# Minibinder design review: a Porphyromonas choice-of-anchor J domain-containing protein

Target sequence: MTSLRGGKDYDPFALPGWLNKALVGTRDFQKRSFGDVHYAQASAYKSTDPVNKCVLITPRLQMTAGSSYTVELTYSSGHTNGATLTVQQLDKDGALVKTLEVINDSTSPSGYGNQHYKKSYAIAGSAEAGYIAILYEASQEPLHTTTYQVEALTVK

Starting binder: GVQINVVREEDEEELLRIHVDEDGRLVIEAKDGSTEKRREPVPREDAGLRRMLRRIAREFGLDPSELVAFVNFSPDSDPNSYTDRRLIPL

Co-folded model of the target and the binder:
Amino acid sequence: MTSLRGGKDYDPFALPGWLNKALVGTRDFQKRSFGDVHYAQASAYKSTDPVNKCVLITPRLQMTAGSSYTVELTYSSGHTNGATLTVQQLDKDGALVKTLEVINDSTSPSGYGNQHYKKSYAIAGSAEAGYIAILYEASQEPLHTTTYQVEALTVK
Amino acid sequence: GVQINVVREEDEEELLRIHVDEDGRLVIEAKDGSTEKRREPVPREDAGLRRMLRRIAREFGLDPSELVAFVNFSPDSDPNSYTDRRLIPL
Repeated sequence: MTSLRGGKDYDPFALPGWLNKALVGTRDFQKRSFGDVHYAQASAYKSTDPVNKCVLITPRLQMTAGSSYTVELTYSSGHTNGATLTVQQLDKDGALVKTLEVINDSTSPSGYGNQHYKKSYAIAGSAEAGYIAILYEASQEPLHTTTYQVEALTVK
Repeated sequence: GVQINVVREEDEEELLRIHVDEDGRLVIEAKDGSTEKRREPVPREDAGLRRMLRRIAREFGLDPSELVAFVNFSPDSDPNSYTDRRLIPL
């Protein structure tokens, strides 16, 4: 089971076994903290890139075929101006198996990290265990684009 | 109610969180987790907000010229909806 909590601020490669990658544009997730809460933040705020996409991918999942697992995501959001956080199940080769949710918090009532959300997704175990990916996409101009703070992700 | 997030404009690092609690006190949370409470009214106009937030930022050792505040007010009729949203460069 894997959890994205703790770690050092401002080091996108300090997540043990995780992949953190800019797919379009130059920004990836940034590890930050406020108080004792640590998180990986995706944001297009004031980006000079016209399109921003980045992804976090878990270490290789360790699952048993025939068992059920729950992906739990804890996150927050800010700015409330239309960006998505997409939770995906990938196979061992990184190909998309299934989109678990497309989160769009354009109506979020609060700023950065003021309210913490929890999401749960059921997945089936597989002998060909793969990954969970969390994809940030900003489809709007960057000045007020919704940010996401991934605080924890576990598979149990 | 009101929720305010003060960030460094260059990299969006969050430095202060400010809200008003149920007793009407201004609650200021710093990045290190420390909290300070004051009896201080929150202005509704942008110029007043800017003056208040610049002063608070300086008290916490921050340079206001590097900061922006995201200020969110909720209406009395829906205290959990912060739909009056403002971006205030400090």

All structures and binding changes described here were computed predictions, not measurements.

## Round 1: Glu9Asp

With Glu9Asp engineered in, the binder was predicted to be a tighter partner for the target. This loop residue kept its salt bridge to target Lys46 and added a hydrogen bond to target Tyr45. The shorter side chain probably placed its carboxylate where it could serve both. The replacement was carried forward.

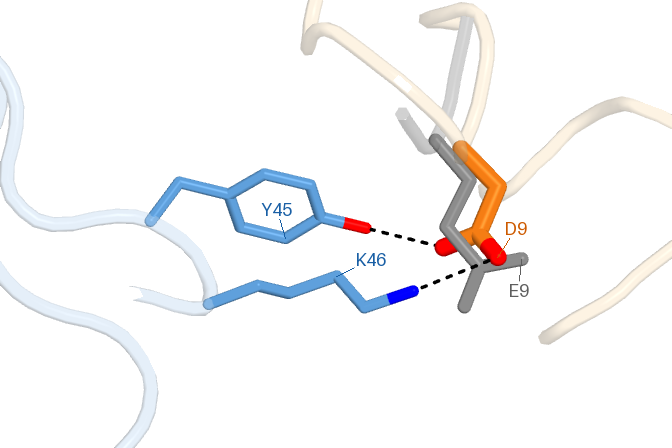
Glu9Asp beside target Tyr45 and Lys46, with the old side chain gray, the new one orange and target residues blue. These views use one predicted model apiece and draw its polar contacts as dashes; the text counts only contacts that most of the models share.

## Round 2: Glu12Asp + Glu14Ile + Arg17Leu + Phe70Tyr

The modeled complex suggested that Glu12Asp + Glu14Ile + Arg17Leu + Phe70Tyr greatly loosened binding versus the running best. Shortening binder residue 12 preserved its hydrogen bond to target His79 but lost those to Ser43 and Tyr112. Binder Ile14 and Leu17 still lay against target Phe34, though leucine could not replace arginine's bond to the target backbone. Binder Tyr70 traded target Tyr45 for His144. Lost hydrogen bonds were a plausible cause, but no replacement was isolated, and the set was dropped.

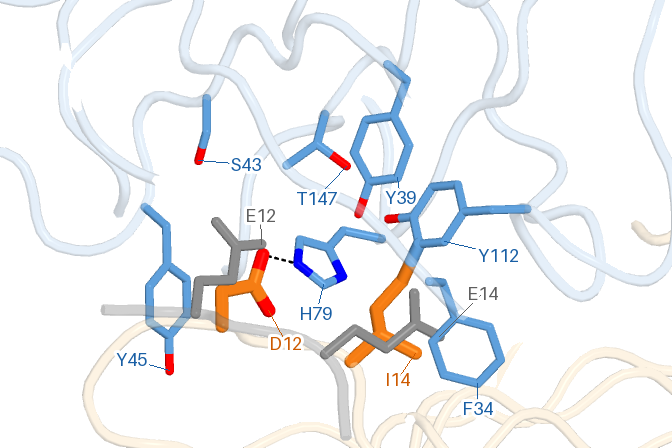
Glu12Asp and Glu14Ile near target Phe34, Ser43, Tyr45, His79 and Tyr112.

## Round 3: Glu13Asp

With Glu13Asp present, the binder's predicted hold stayed about the same. This loop position went from having no steady partner to forming a salt bridge with target Arg32. The new pairing brought no evident benefit, and the running best stood.

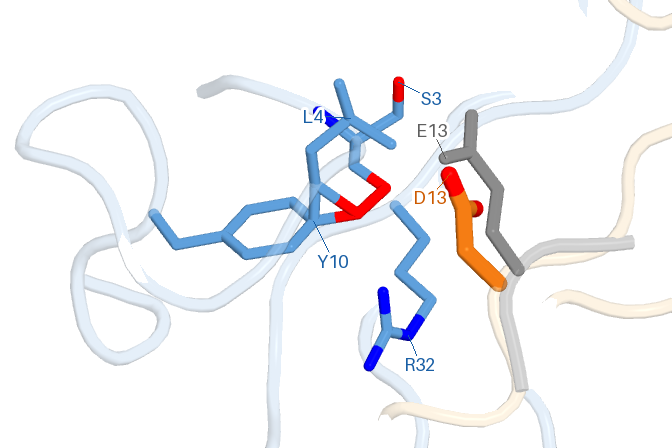
Glu13Asp near target Tyr10 and Arg32.

## Round 4: Asp9Val + Ala30Val + Asn72Lys + Arg85Lys

With Asp9Val + Ala30Val + Asn72Lys + Arg85Lys in place, the binder was expected to bind far worse. Binder Val9, lacking a carboxylate, lost target Tyr45 and Lys46, while Lys85 lost arginine's hydrogen bonds to target Thr80 and Ser106. Binder positions 30 and 72 remained marginal. The losses at 9 and 85 were the likeliest explanation, though their shares could not be separated. Nothing was kept.

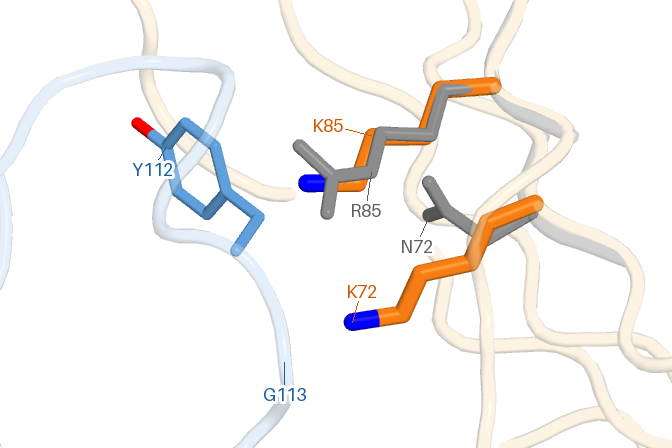
Arg85Lys and Asn72Lys with target Tyr112 and Gly113, the old binder overlaid on the new pose.

## Round 5: Glu12Pro

Glu12Pro was predicted to make the binder less potent at binding than the running best. Glutamate had hydrogen-bonded to target Ser43, His79 and Tyr112, whereas proline offered a backbone bond to target Gln41 and continued contact with Tyr45. The pose shifted, and binder Asp11, Phe70 and Arg85 each lost an interaction. In this setting, proline apparently recovered too little, and it was not adopted.

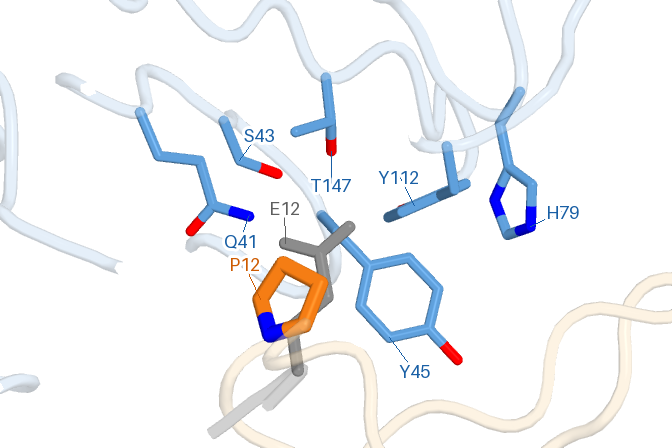
Glu12Pro among target Gln41, Ser43, Tyr45, His79 and Tyr112.

## Round 6: Glu10Asp

Predicted binding with Glu10Asp held about level. Neither acid made a lasting target contact from this binder loop position, which fit the result. The running best was unchanged.

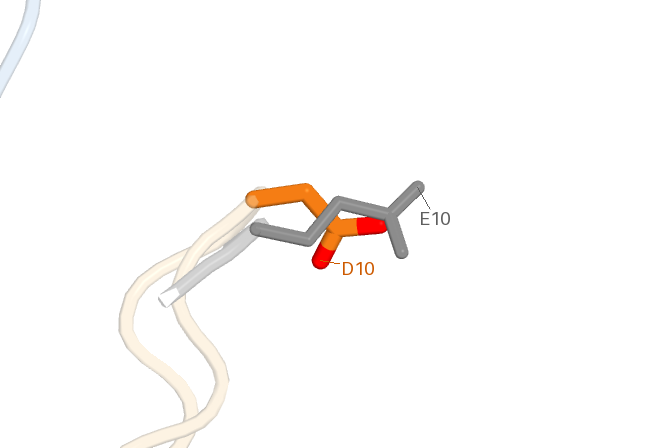
Glu10Asp, with no target residue close enough to draw.

## Round 7: Glu29Phe

Building in Glu29Phe left the binder an essentially unchanged partner in the prediction. Both side chains rested against target Phe34 from the binder's third strand, so an aromatic ring seemed to offer no advantage. New hydrogen bonds from binder Asn5 and Glu12 to target Gly111 and Thr147, respectively, made no clear difference. Glu29 stayed.

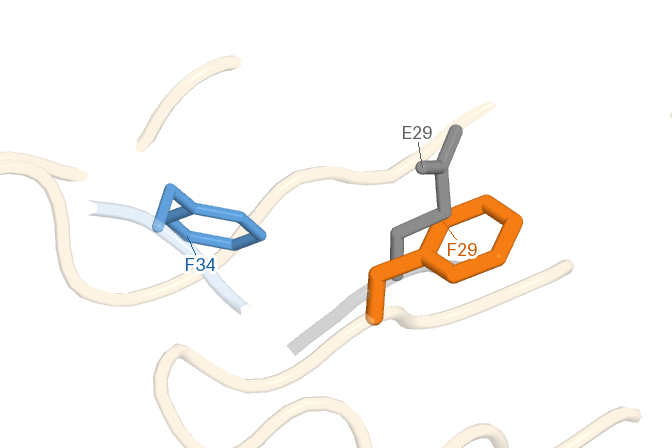
Glu29Phe beside target Phe34.

## Round 8: Arg85Glu

The modeled complex indicated that Arg85Glu tightened binding versus the running best. From the binder's sixth strand, arginine had bonded to target Thr80 and Ser106. Glutamate instead lay against target His79 and His144 and hydrogen-bonded to both. Histidine rings can donate hydrogen bonds to a carboxylate, which probably made this the better match. Binder Gln3 also gained a bond to target Asn114, and binder Lys31 to target Ser33. Glu85 joined Asp9 in the running best.

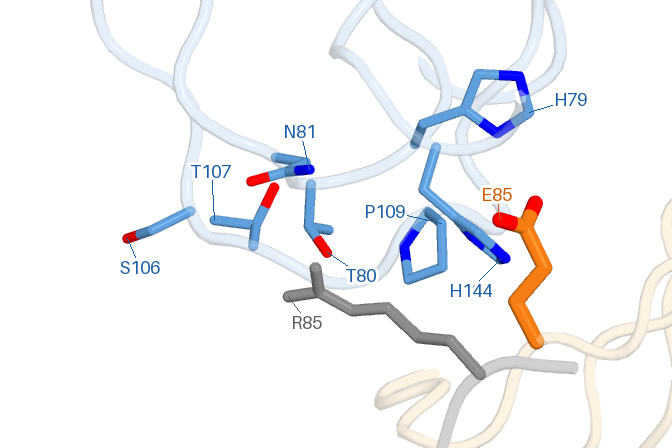
Arg85Glu near target His79, Thr80, Ser106 and His144.

## Round 9: Asn80Gln

With Asn80Gln, the binder's computed grip hardly changed. This loop residue only grazed target Gln115 before, and Pro109 and Gln115 afterward. Binder Asp11 lost contact with target Tyr10 at no apparent cost. The replacement was not kept.

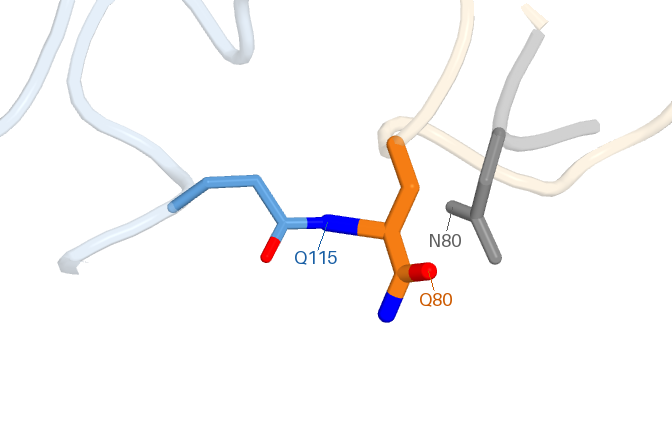
Asn80Gln near target Gln115, the old binder overlaid on the new pose.

## Round 10: Glu10Asp + Glu13Asp + Arg17Lys + Lys31Tyr

Carrying Glu10Asp + Glu13Asp + Arg17Lys + Lys31Tyr, the binder was predicted to bind far worse. It could not be placed reliably on the target, so its new contacts were unknown. Previously, binder Arg17 and Lys31 had both pressed against target Phe34 and bonded to the target backbone. Because each aspartate replacement had been neutral alone, suspicion fell on positions 17 and 31, without proof. The set was discarded.

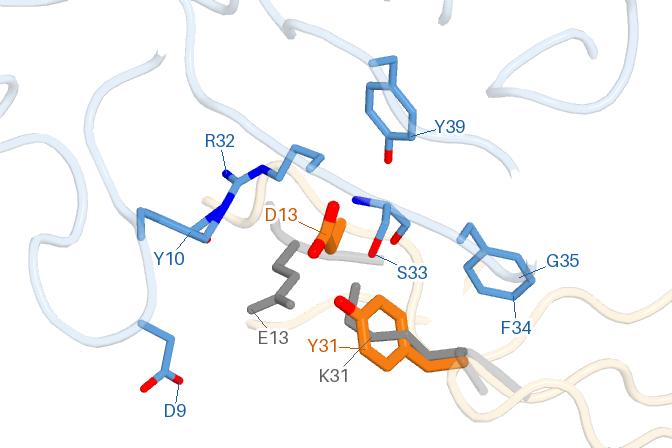
Lys31Tyr and Glu13Asp near target Tyr10, Arg32, Ser33 and Phe34, the variant overlaid on the earlier pose.

## Round 11: Glu12Met

Glu12Met lowered predicted binding potency relative to the running best. Methionine stayed against target Tyr45 and made a backbone bond to Gln41, but gave up the hydrogen bonds to target Ser43, His79 and Tyr112. Its nonpolar side chain seemingly found too little new packing to compensate. Glu12 was retained.

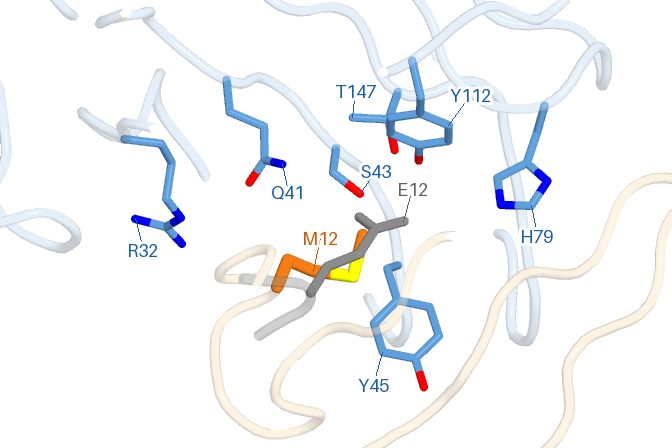
Glu12Met among target Gln41, Ser43, Tyr45, His79 and Tyr112.

## Round 12: Glu85Leu

Introducing Glu85Leu made the binder a looser partner in the model. Leucine merely brushed target Thr80 and His144, and the hydrogen bonds to both target histidines disappeared. This suggested that the site rewarded polar pairing over hydrophobic bulk. Glu85 stayed.

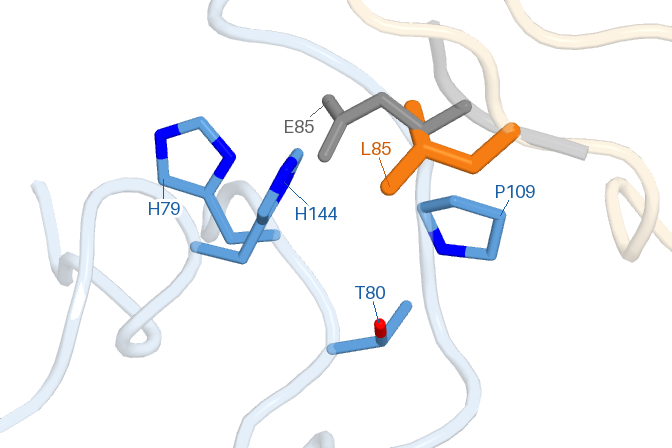
Glu85Leu near target His79, Thr80 and His144.

## Round 13: Arg17Val

Modeling suggested that Arg17Val loosened binding versus the running best. On the binder's second strand, valine still met target Phe34 but lost arginine's packing and backbone hydrogen bond at target Gly113. The short, branched side chain probably could not span both patches, and it was dropped.

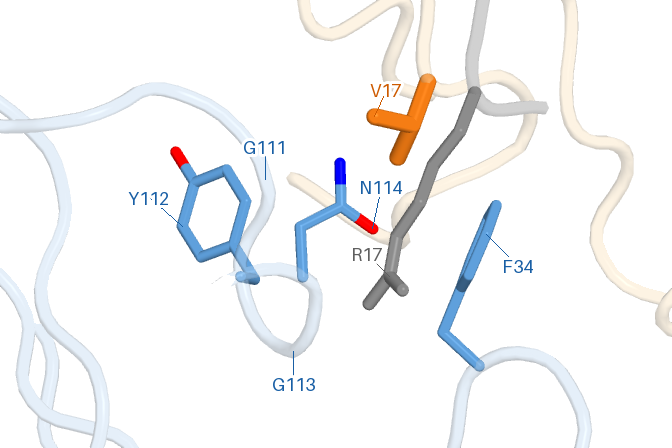
Arg17Val near target Phe34, Tyr112 and Gly113.

## Round 14: Glu85Met

With Glu85Met present, the binder's predicted hold loosened. Methionine only skimmed target Thr80 and engaged neither His79 nor His144. A flexible nonpolar chain thus also fell short, supporting the inference that the carboxylate mattered. The running best stood.

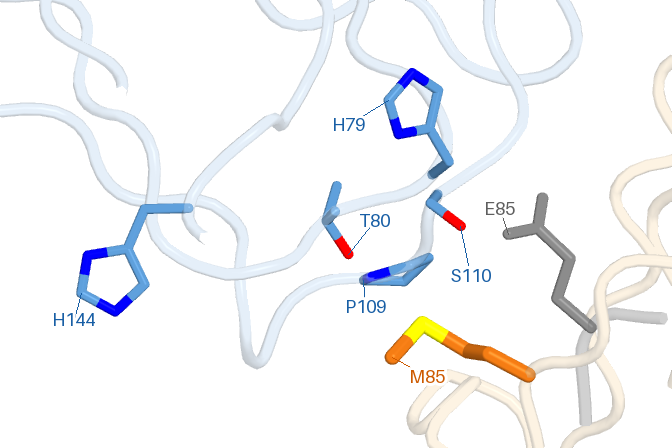
Glu85Met near target His79, Thr80 and His144.

## Round 15: Asp11Trp + Glu14Lys + Tyr82Trp + Leu87Met

With Asp11Trp + Glu14Lys + Tyr82Trp + Leu87Met in place, the binder was expected to bind worse. Binder Trp11 kept the existing contacts with target Tyr10 and Arg32, and binder Trp82 remained peripheral. Binder Lys14 lost target Tyr112, while Met87 withdrew from target Leu143 and His144. Thinner packing may have been responsible, but no single replacement could be blamed. None was kept.

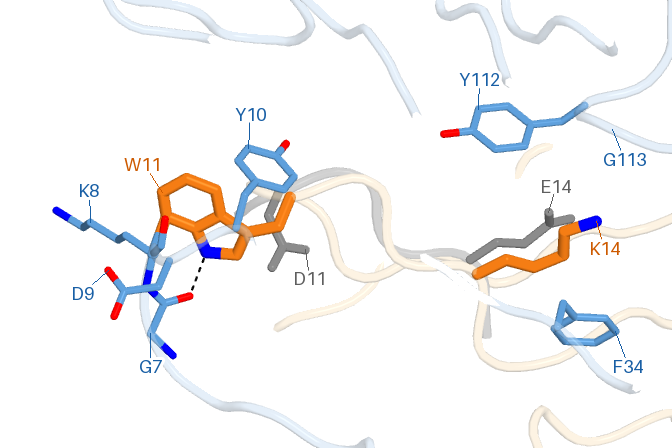
Asp11Trp and Glu14Lys near target Tyr10, Phe34 and Tyr112.

## Round 16: Leu87Met

Leu87Met alone left predicted binding about as potent as that of the running best. Methionine kept contact with target His144 but not Leu143. The previous round's decline therefore probably involved the other replacements. Leu87 stayed.

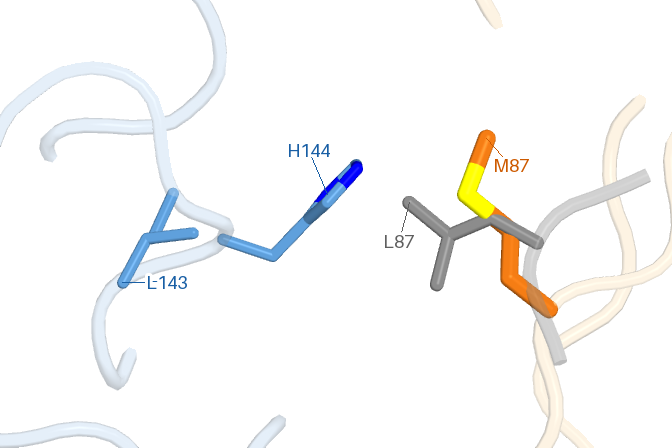
Leu87Met beside target Leu143 and His144.

## Round 17: Glu10Asp + Glu12Pro + Glu13Asp + Asn72Ala

Predicted binding with Glu10Asp + Glu12Pro + Glu13Asp + Asn72Ala improved. Binder Pro12 again exchanged glutamate's hydrogen bonds for a backbone bond to target Gln41, but now also nestled against target Gln41, Ser43 and Thr145. Binder Asp10 reached target Lys46. Binder Asp13 formed a salt bridge with target Arg32, whereas Glu13 had sat near the like charge of target Asp9. Binder Phe70 added target His144 and Thr145, while binder Ala72 barely reached the target.

On an earlier background, proline alone had hurt and each aspartate had been neutral. Together they may have seated the loop differently, although Glu85 or Asn72Ala, never tried alone, could have contributed. All four replacements were carried forward.

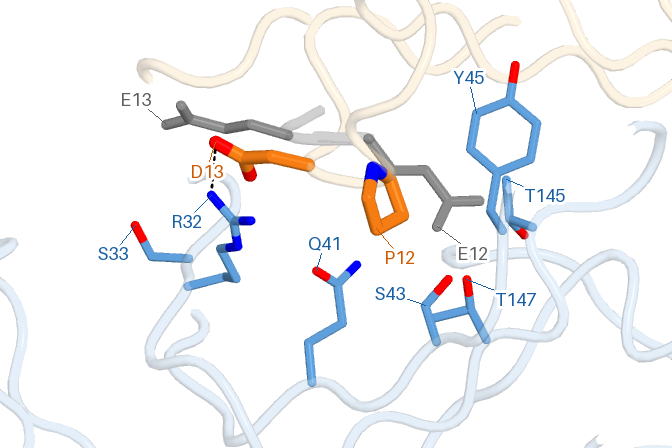
Glu12Pro and Glu13Asp near target Arg32, Gln41, Ser43 and Thr145.

## The overall best design

The best design carried Glu9Asp + Glu10Asp + Glu12Pro + Glu13Asp + Asn72Ala + Arg85Glu. It was predicted to bind far better than the start, with a confidently modeled interface.

Final binder: GVQINVVRDDDPDELLRIHVDEDGRLVIEAKDGSTEKRREPVPREDAGLRRMLRRIAREFGLDPSELVAFVAFSPDSDPNSYTDERLIPL

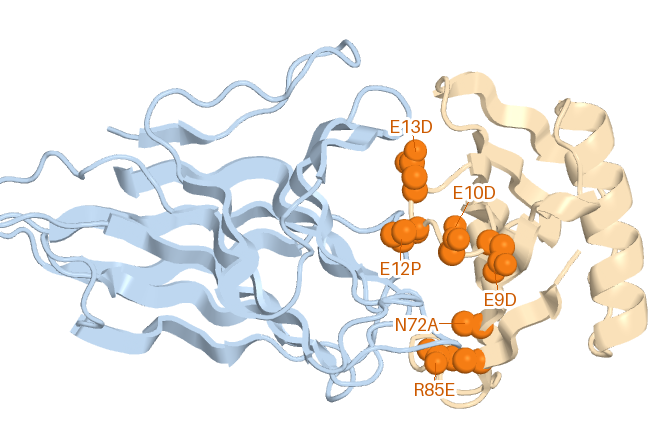
The final complex, with the target pale blue, the binder pale orange and side chains that differ from the start as orange spheres.

## What this target wants from a binder

The predictions favored an aspartate-rich binder loop, with Asp9 paired to target Lys46 and Asp11 and Asp13 to target Arg32. Binder position 12 depended on context: glutamate beat proline and methionine as single replacements, and proline succeeded only in combination.

Near target His79 and His144, the predictions preferred glutamate at binder position 85 over arginine, leucine or methionine. Binder Phe70 supplied broad aromatic packing there, and position 87 accepted leucine or methionine. Target Phe34 was covered by binder Glu14, Arg17, Glu29 and Lys31, of which position 29 tolerated phenylalanine and position 17 appeared to need a long hydrogen-bond donor.

The main thing the predictions disfavored was trading a hydrogen-bonded side chain at binder position 12, 17 or 85 for a nonpolar one without compensating packing.